How can a binder grip a surface crowded with acidic and polar side chains? The site on this bacterial DUF1874 domain-containing protein, mainly a helix and the loop after it, poses that problem: polar groups that give up water need new partners. The binder is a 113-residue nanobody. All structures and binding effects here are predicted by computation, not measured in a laboratory.

Target: MEKSLPIAILNGAIITAEGEYSCRTISLEEAKQLVRSASNIISAVGHQATAEILTDLLETEVTLNRIDFQQETGQQALVFKLNSRPPEGVVLSRKEIEELGYQFQLLSKHL

Starting nanobody: EVQLVESGGGVVQPGGSLRLSCVASRIDVGDYQMAWYRQTPGNQRDWLATIRSEESKNYADSVKGRFTVSRDNAKNTVYLQMNSLRPEDTALYYCRDSNRNYWGQGTLVTVSS

Here is the predicted structure of the unmutated complex.
Amino acid sequence: MEKSLPIAILNGAIITAEGEYSCRTISLEEAKQLVRSASNIISAVGHQATAEILTDLLETEVTLNRIDFQQETGQQALVFKLNSRPPEGVVLSRKEIEELGYQFQLLSKHL
Amino acid sequence: EVQLVESGGGVVQPGGSLRLSCVASRIDVGDYQMAWYRQTPGNQRDWLATIRSEESKNYADSVKGRFTVSRDNAKNTVYLQMNSLRPEDTALYYCRDSNRNYWGQGTLVTVSS
Repeated sequence: MEKSLPIAILNGAIITAEGEYSCRTISLEEAKQLVRSASNIISAVGHQATAEILTDLLETEVTLNRIDFQQETGQQALVFKLNSRPPEGVVLSRKEIEELGYQFQLLSKHL
Repeated sequence: EVQLVESGGGVVQPGGSLRLSCVASRIDVGDYQMAWYRQTPGNQRDWLATIRSEESKNYADSVKGRFTVSRDNAKNTVYLQMNSLRPEDTALYYCRDSNRNYWGQGTLVTVSS
């Protein structure tokens, strides 16, 4: 049976084990395509506002999931970074998200 | 084990409205992220709406302004209010417990004149 690691969704880079990683900034459209093409997704996003923002941006469900995430060899992680902390208790519009500014990075663990 | 039972589907004319219900057992819908999806033949399931709380909801662009997700914790039920229905909304609609990855059996919505 073919092994298929889920694509992880992270709020900030989490490198907890030694290894060889590559990391590159990708566009929102690339991030959406990555998630759309994935057979399985695992969220390690533990903040409600971030899960809301990611769900809106990626046009797919990103669950609120507080776990101790450790990336596996061969696993890709979609790393989300907001330029500033979103206000709590407020659902941001797409315009407000764009005004905060953000980036996506693809973090791949090779070893 | 968790059971989710959707109901409220049916045949409706374009421009009409329907309210779907998802009754849960063995979980409290208020404690979990709940979602609605739909599926047309030959296609993967499409995410439509997510509710985390009354103050934390997300909608797919295709349904924003037309669909509203809500829940009634006393009845352990999640709702999808669908307004201004279009023929392309014809699909099998599923409720999902997103954290535990449980799905309902679906309720069919047909929008045709």

Residues are numbered sequentially along each chain, not by an antibody scheme, and all mutations are in the binder. In the starting design, the first running best, binder Tyr37, Arg96 and Ser98 converge on target Glu61, while binder Trp47 and Arg52 span helix and loop.

## Variant 1

Q: What does Ser98Tyr in CDR3 do?

A: It is predicted to weaken binding greatly. The serine hydrogen-bonds to target Glu61, and with tyrosine the nanobody has no reliable placement. Tyrosine also has a hydroxyl, but its ring probably holds it too far out to replace that bond.

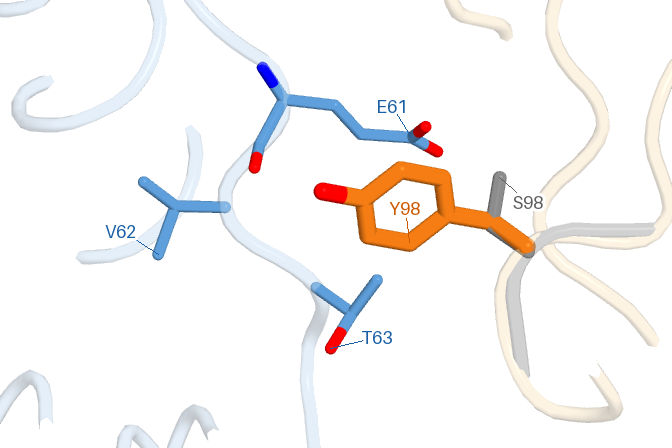
Ser98Tyr overlaid on the earlier pose, with the old side chain gray, the new one orange, and target Glu61, Val62 and Thr63 blue. Only one of the repeated predictions is pictured each time, with dashes for its possible hydrogen bonds; the discussion ignores those that don't recur across predictions.

## Variant 2

Q: How do Glu55Ala and Asn58Leu, both in CDR2, fare together?

A: This variant is predicted to bind much more weakly, with no settled position. Binder Glu55 only grazes target Glu52 and Val91, whereas binder Asn58 hydrogen-bonds to the target's Glu52 backbone and rests against its Thr55. Leucine cannot make that bond, a plausible cause, though neither mutation is tested alone.

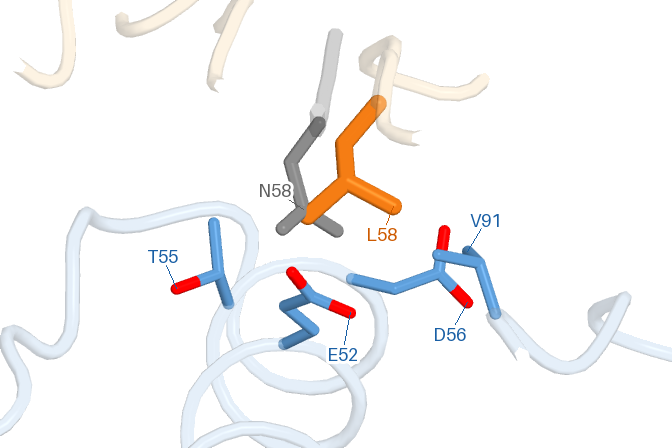
Asn58Leu with target Glu52, Thr55, Asp56 and Val91.

## Variant 3

Q: What follows from Arg52Leu in CDR2?

A: Binding is predicted to weaken sharply. The arginine lies against target Ala51 and Glu52 and hydrogen-bonds to target Thr55 and the Val62 backbone. Leucine lacks both its reach and its donors, which may explain why no convincing complex forms.

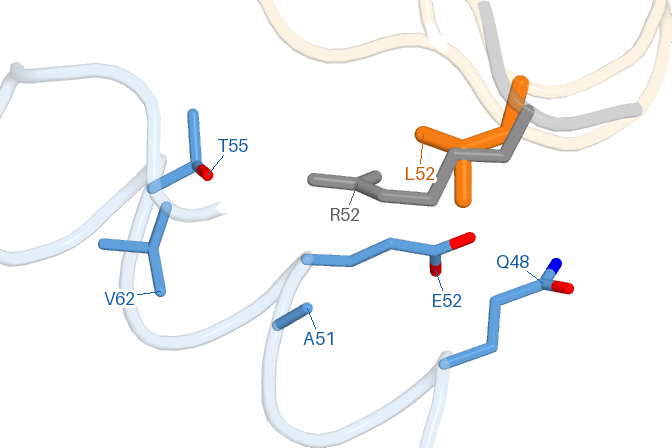
Arg52Leu with target Ala51, Glu52, Thr55 and Val62.

## Variant 4

Q: What if Gln33Lys in CDR1 accompanies Ser98Tyr?

A: The pair is predicted to weaken binding greatly, leaving the geometry uncertain. Binder Gln33 sits against target Thr63 and hydrogen-bonds to the target's Leu64 backbone, while binder Ser98 bonds to target Glu61. Since Ser98Tyr is damaging alone, lysine's own effect is unknown.

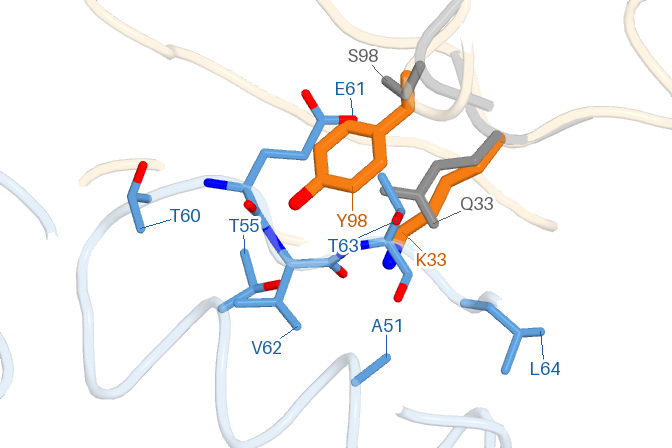
Gln33Lys and Ser98Tyr overlaid on the earlier pose, with target Glu61, Thr63 and Leu64.

## Variant 5

Q: What about Lys57Gln in CDR2 with Ser98Ala?

A: The nanobody is predicted to bind far more weakly and cannot be placed reliably. Binder Lys57 has no persistent contact, so the likelier cause is losing the serine hydroxyl that bonds to target Glu61, though the pairing leaves this open.

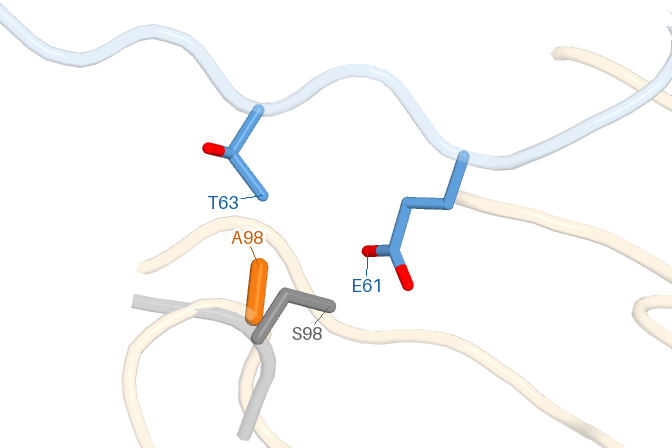
Ser98Ala overlaid on the earlier pose, with target Glu61 and Thr63.

## Variant 6

Q: How does CDR2 respond to Ser56Ala plus Asn58Phe?

A: These mutations are predicted to weaken binding severely, and no clear arrangement emerges. Binder Ser56 leans on target Gln48, and both original residues hydrogen-bond to target Glu52. Neither nonpolar side chain can do so, which probably matters.

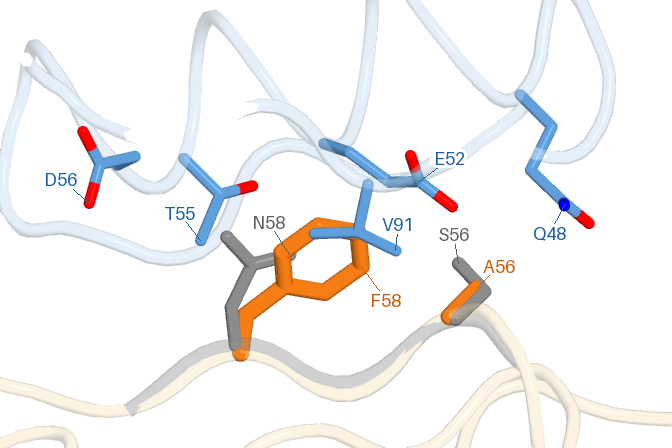
Asn58Phe and Ser56Ala overlaid on the earlier pose, with target Gln48, Glu52 and Thr55.

## Variant 7

Q: What comes of Arg52Tyr with Ser56Pro?

A: Much weaker binding is predicted, without a trustworthy placement. The arginine that bonds to target Thr55 and Val62 is gone, as is the serine that bonds to target Glu52. Proline may also distort CDR2, but these effects cannot be separated.

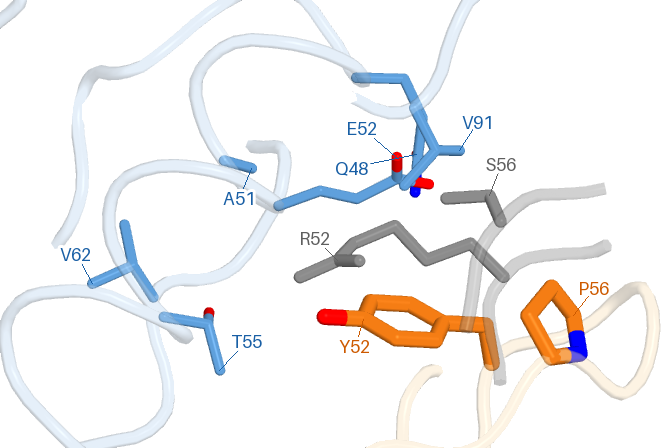
Arg52Tyr and Ser56Pro with target Gln48, Glu52, Thr55 and Val62.

## Variant 8

Q: What does Glu55Val do?

A: It is predicted to strengthen binding, and this variant becomes the running best. Glutamate brushes target Glu52 and Val91; valine brushes only Glu52. With no new bond, the gain may come from removing a negative charge beside an acidic helix. Variant 2 also removes that charge, but there Asn58Leu could mask any benefit.

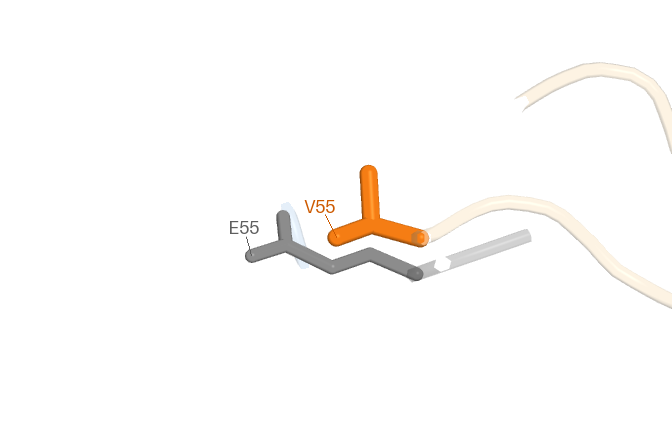
Glu55Val, with no target residue near enough to draw.

## Variant 9

Q: With binder Val55 carried forward, what does Ser56Arg do?

A: The variant is predicted to bind much more weakly, and its position is unresolved. Arginine might seem suited to target Glu52, but it probably cannot fit where the small serine bonds to that residue and nestles against target Gln48.

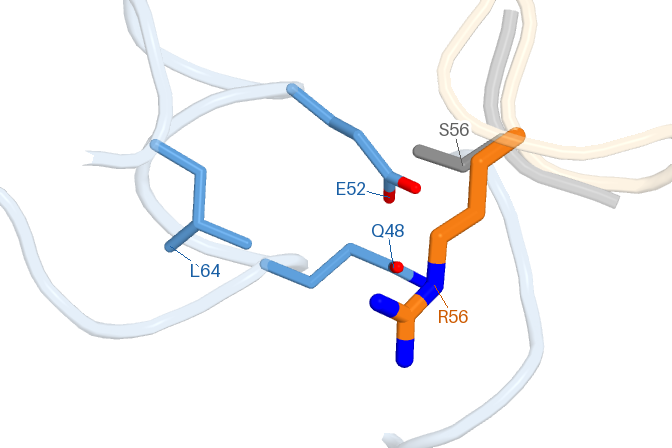
Ser56Arg overlaid on the earlier pose, with target Gln48, Glu52 and Leu64.

## Variant 10

Q: How does Asn99Asp in CDR3 fare?

A: It is predicted to weaken binding greatly, with no dependable complex. In the running best, the asparagine only skims target Leu64, so contacts explain little. Added negative charge may be costly in this background.

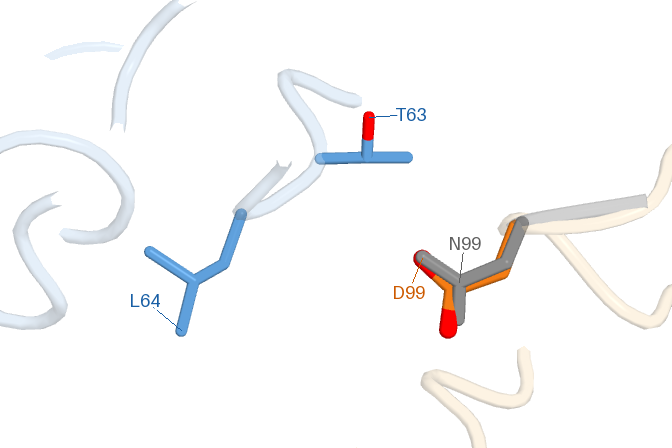
Asn99Asp overlaid on the earlier pose, with target Thr63 and Leu64.

## Variant 11

Q: What does Arg52Leu do alongside binder Val55?

A: Again, binding is predicted to weaken sharply, and no placement is convincing. Here the arginine also bonds to the backbone of target Ala51, besides its earlier contacts. Leucine's side chain can supply none of these hydrogen bonds.

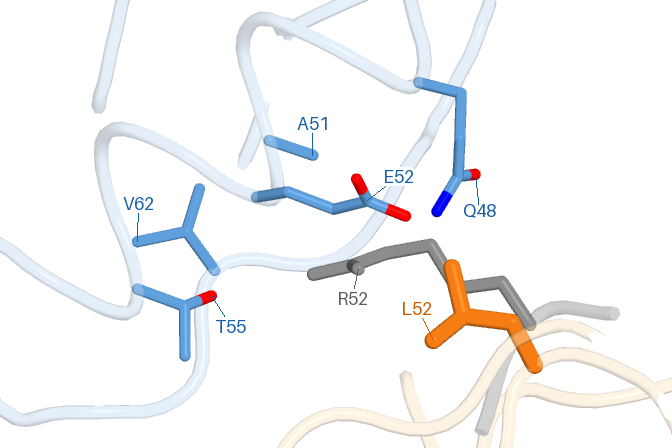
Arg52Leu with target Ala51, Glu52, Thr55 and Val62.

## Variant 12

Q: What is the effect of Arg100Gln in CDR3?

A: This nanobody is predicted to bind far more weakly, its orientation uncertain. The arginine has no lasting target contact, so contacts do not explain the result. Its charge might attract the acidic site from a distance.

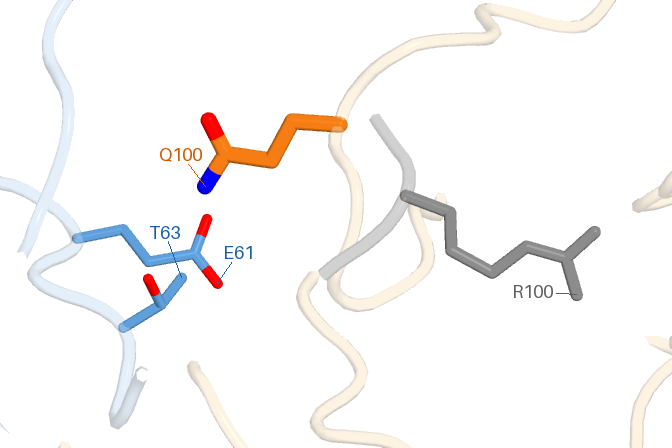
Arg100Gln overlaid on the earlier pose, with target Glu61 and Thr63.

## Variant 13

Q: What happens with Thr50Glu in CDR2?

A: The mutation is predicted to weaken binding severely. Threonine lightly touches target Glu61, so glutamate would probably bring two carboxylates together. No reliable structure is available to show this.

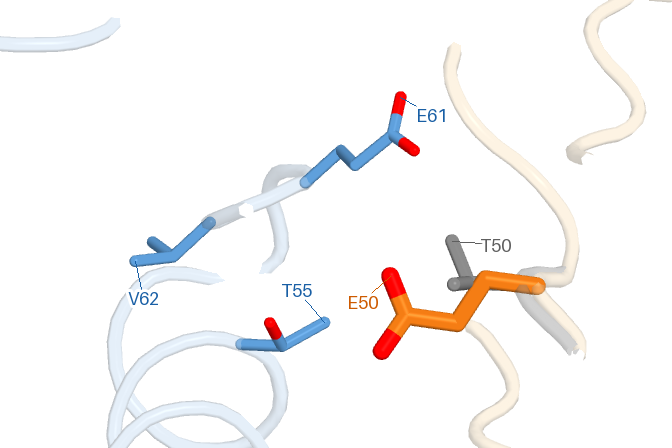
Thr50Glu overlaid on the earlier pose, with target Thr55, Glu61 and Val62.

## Variant 14

Q: How does Arg52Asp compare with the running best?

A: It is predicted to bind much more weakly, with no defined arrangement. Aspartate cannot donate arginine's hydrogen bonds to target Ala51, Thr55 and Val62, and target Glu52 may repel it. Neutral leucine also fares badly, so repulsion is unlikely to be the whole cause.

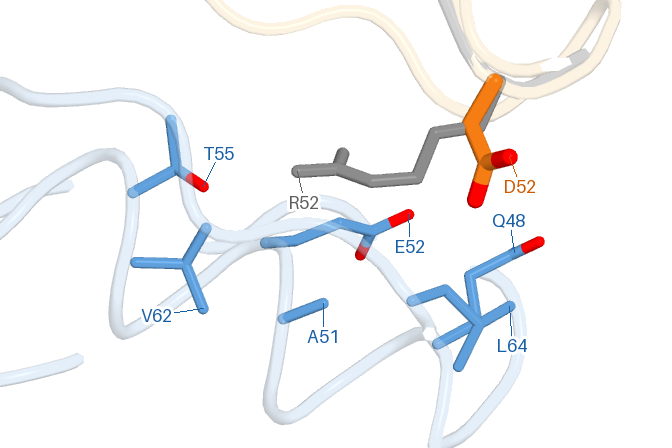
Arg52Asp with target Ala51, Glu52, Thr55 and Val62.

## Variant 15

Q: What does Gln33Thr do?

A: Binding is predicted to weaken greatly, and the complex becomes uncertain. Glutamine rests on target Thr63 and Leu64 and bonds to the latter's backbone. Threonine is also polar, but probably too short to reach.

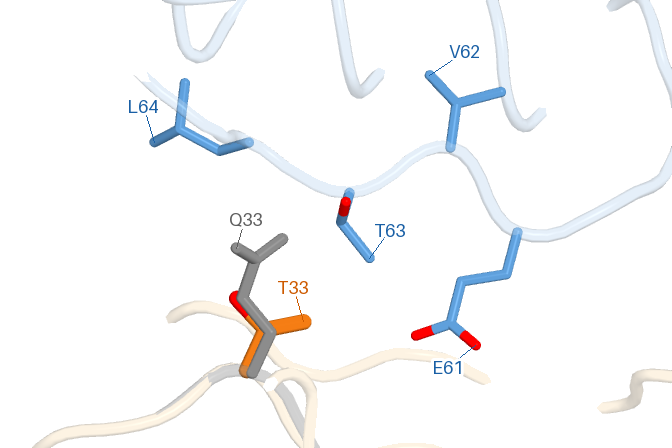
Gln33Thr overlaid on the earlier pose, with target Glu61, Thr63 and Leu64.

## Variant 16

Q: What follows from Tyr32Asp in CDR1?

A: The variant is predicted to bind more tightly and becomes the running best. Neither residue contacts the target steadily, so the effect seems indirect. Binder Gln33 and Thr50 gain hydrogen bonds to target Glu61, while Gln33 stops packing against target Leu64, perhaps through a small loop shift.

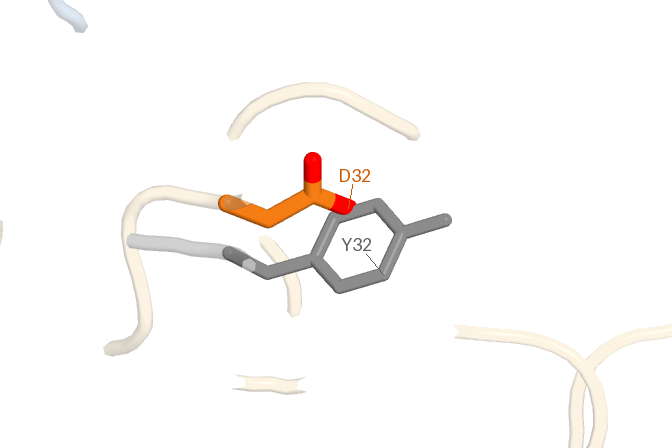
Tyr32Asp, with no target residue near enough to draw.

## Variant 17

Q: With binder Asp32 and Val55 retained, what do Thr50Ile and Asn99Asp do?

A: Together they are predicted to strengthen binding, giving a new running best. Binder position 50 trades its hydrogen bond to target Glu61 for light contact with target Thr55, Glu61 and Thr63. Binder position 99 loses a bond to the target's Leu64 backbone and just grazes its Thr63.

Elsewhere, binder Asp46 gains a salt bridge to target Arg36, binder Asn58 settles against target Glu52, and binder Gln33 exchanges its bond to target Glu61 for packing against target Leu64. This readjustment may outweigh the lost bonds. Asn99Asp is harmful in variant 10, so context evidently matters, and neither mutation earns sole credit.

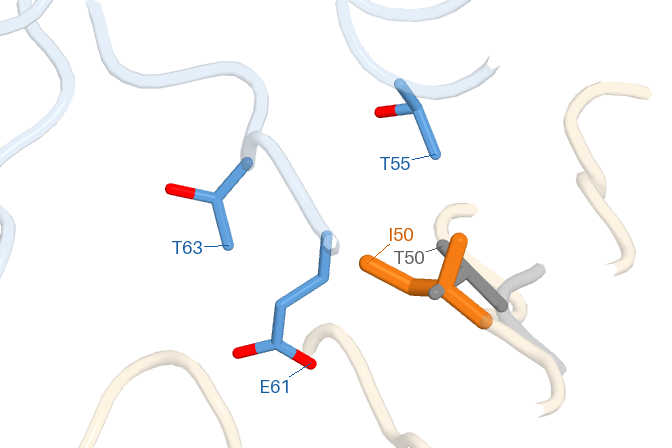
Thr50Ile with target Thr55, Glu61 and Thr63.

## Variant 18

Q: What happens when Gln33Thr is combined with the reversion Ile50Thr?

A: The pair is predicted to weaken binding greatly. Binder Thr50 regains its bond to target Glu61, and binder Asp61 gains packing and a backbone hydrogen bond with target Glu59. However, binder Thr33 loses glutamine's hold on target Thr63 and Leu64, merely brushing target Glu61. Binder Tyr37 stops packing against that glutamate, and binder Arg52 lets go of target Ala51. Variant 15 suggests that Gln33Thr bears much of the cost.

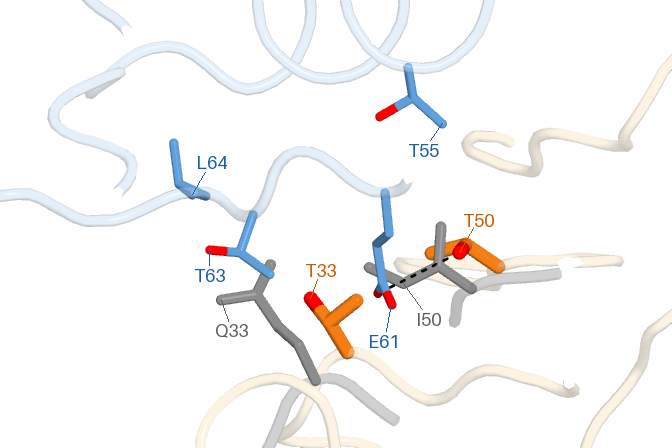
Gln33Thr and Ile50Thr with target Thr55, Glu61, Thr63 and Leu64.

## What this target wants

The overall best is variant 17, carrying Tyr32Asp, Thr50Ile, Glu55Val and Asn99Asp. It is predicted to bind far more tightly than the start, with a confidently modelled interface.

Final nanobody: EVQLVESGGGVVQPGGSLRLSCVASRIDVGDDQMAWYRQTPGNQRDWLAIIRSEVSKNYADSVKGRFTVSRDNAKNTVYLQMNSLRPEDTALYYCRDSDRNYWGQGTLVTVSS

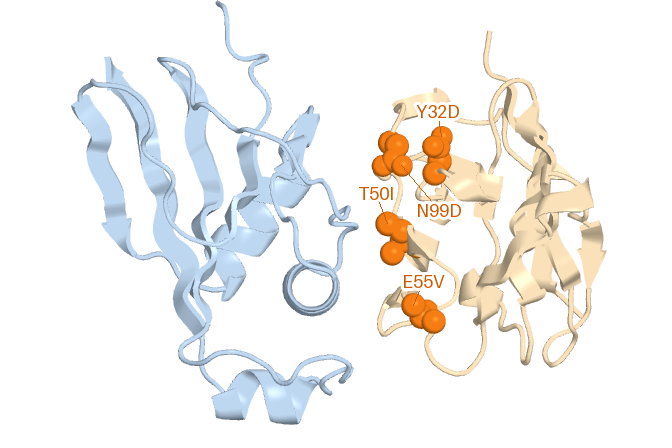
The final complex, with the target pale blue, the binder pale orange and side chains that differ from the start as orange spheres.

The predictions favor hydrogen-bonding side chains of suitable length. In the binder, that means arginine at 52 to span helix and loop, glutamine at 33 to reach target Leu64, and small serines at 56 and 98 for target Glu52 and Glu61, respectively. Asparagine at 58 also appears favored, though it is only changed in pairs.

Several binder residues that are never mutated support the modelled interface. Trp47 covers target Thr55 and Glu59 through Glu61, and Tyr37 bonds to target Glu61. Binder Arg96, Lys64 and Asp46 form salt bridges with target Glu61, Asp56 and Arg36, respectively.

Predicted gains lie around this core, at binder Val55, Asp32, and Ile50 together with Asp99. The predictions disfavor shortening binder residues 33 or 52, enlarging 56 or 98, replacing Arg100 with glutamine, and placing acids at 50, 52 or 55, close to the target's own carboxylates.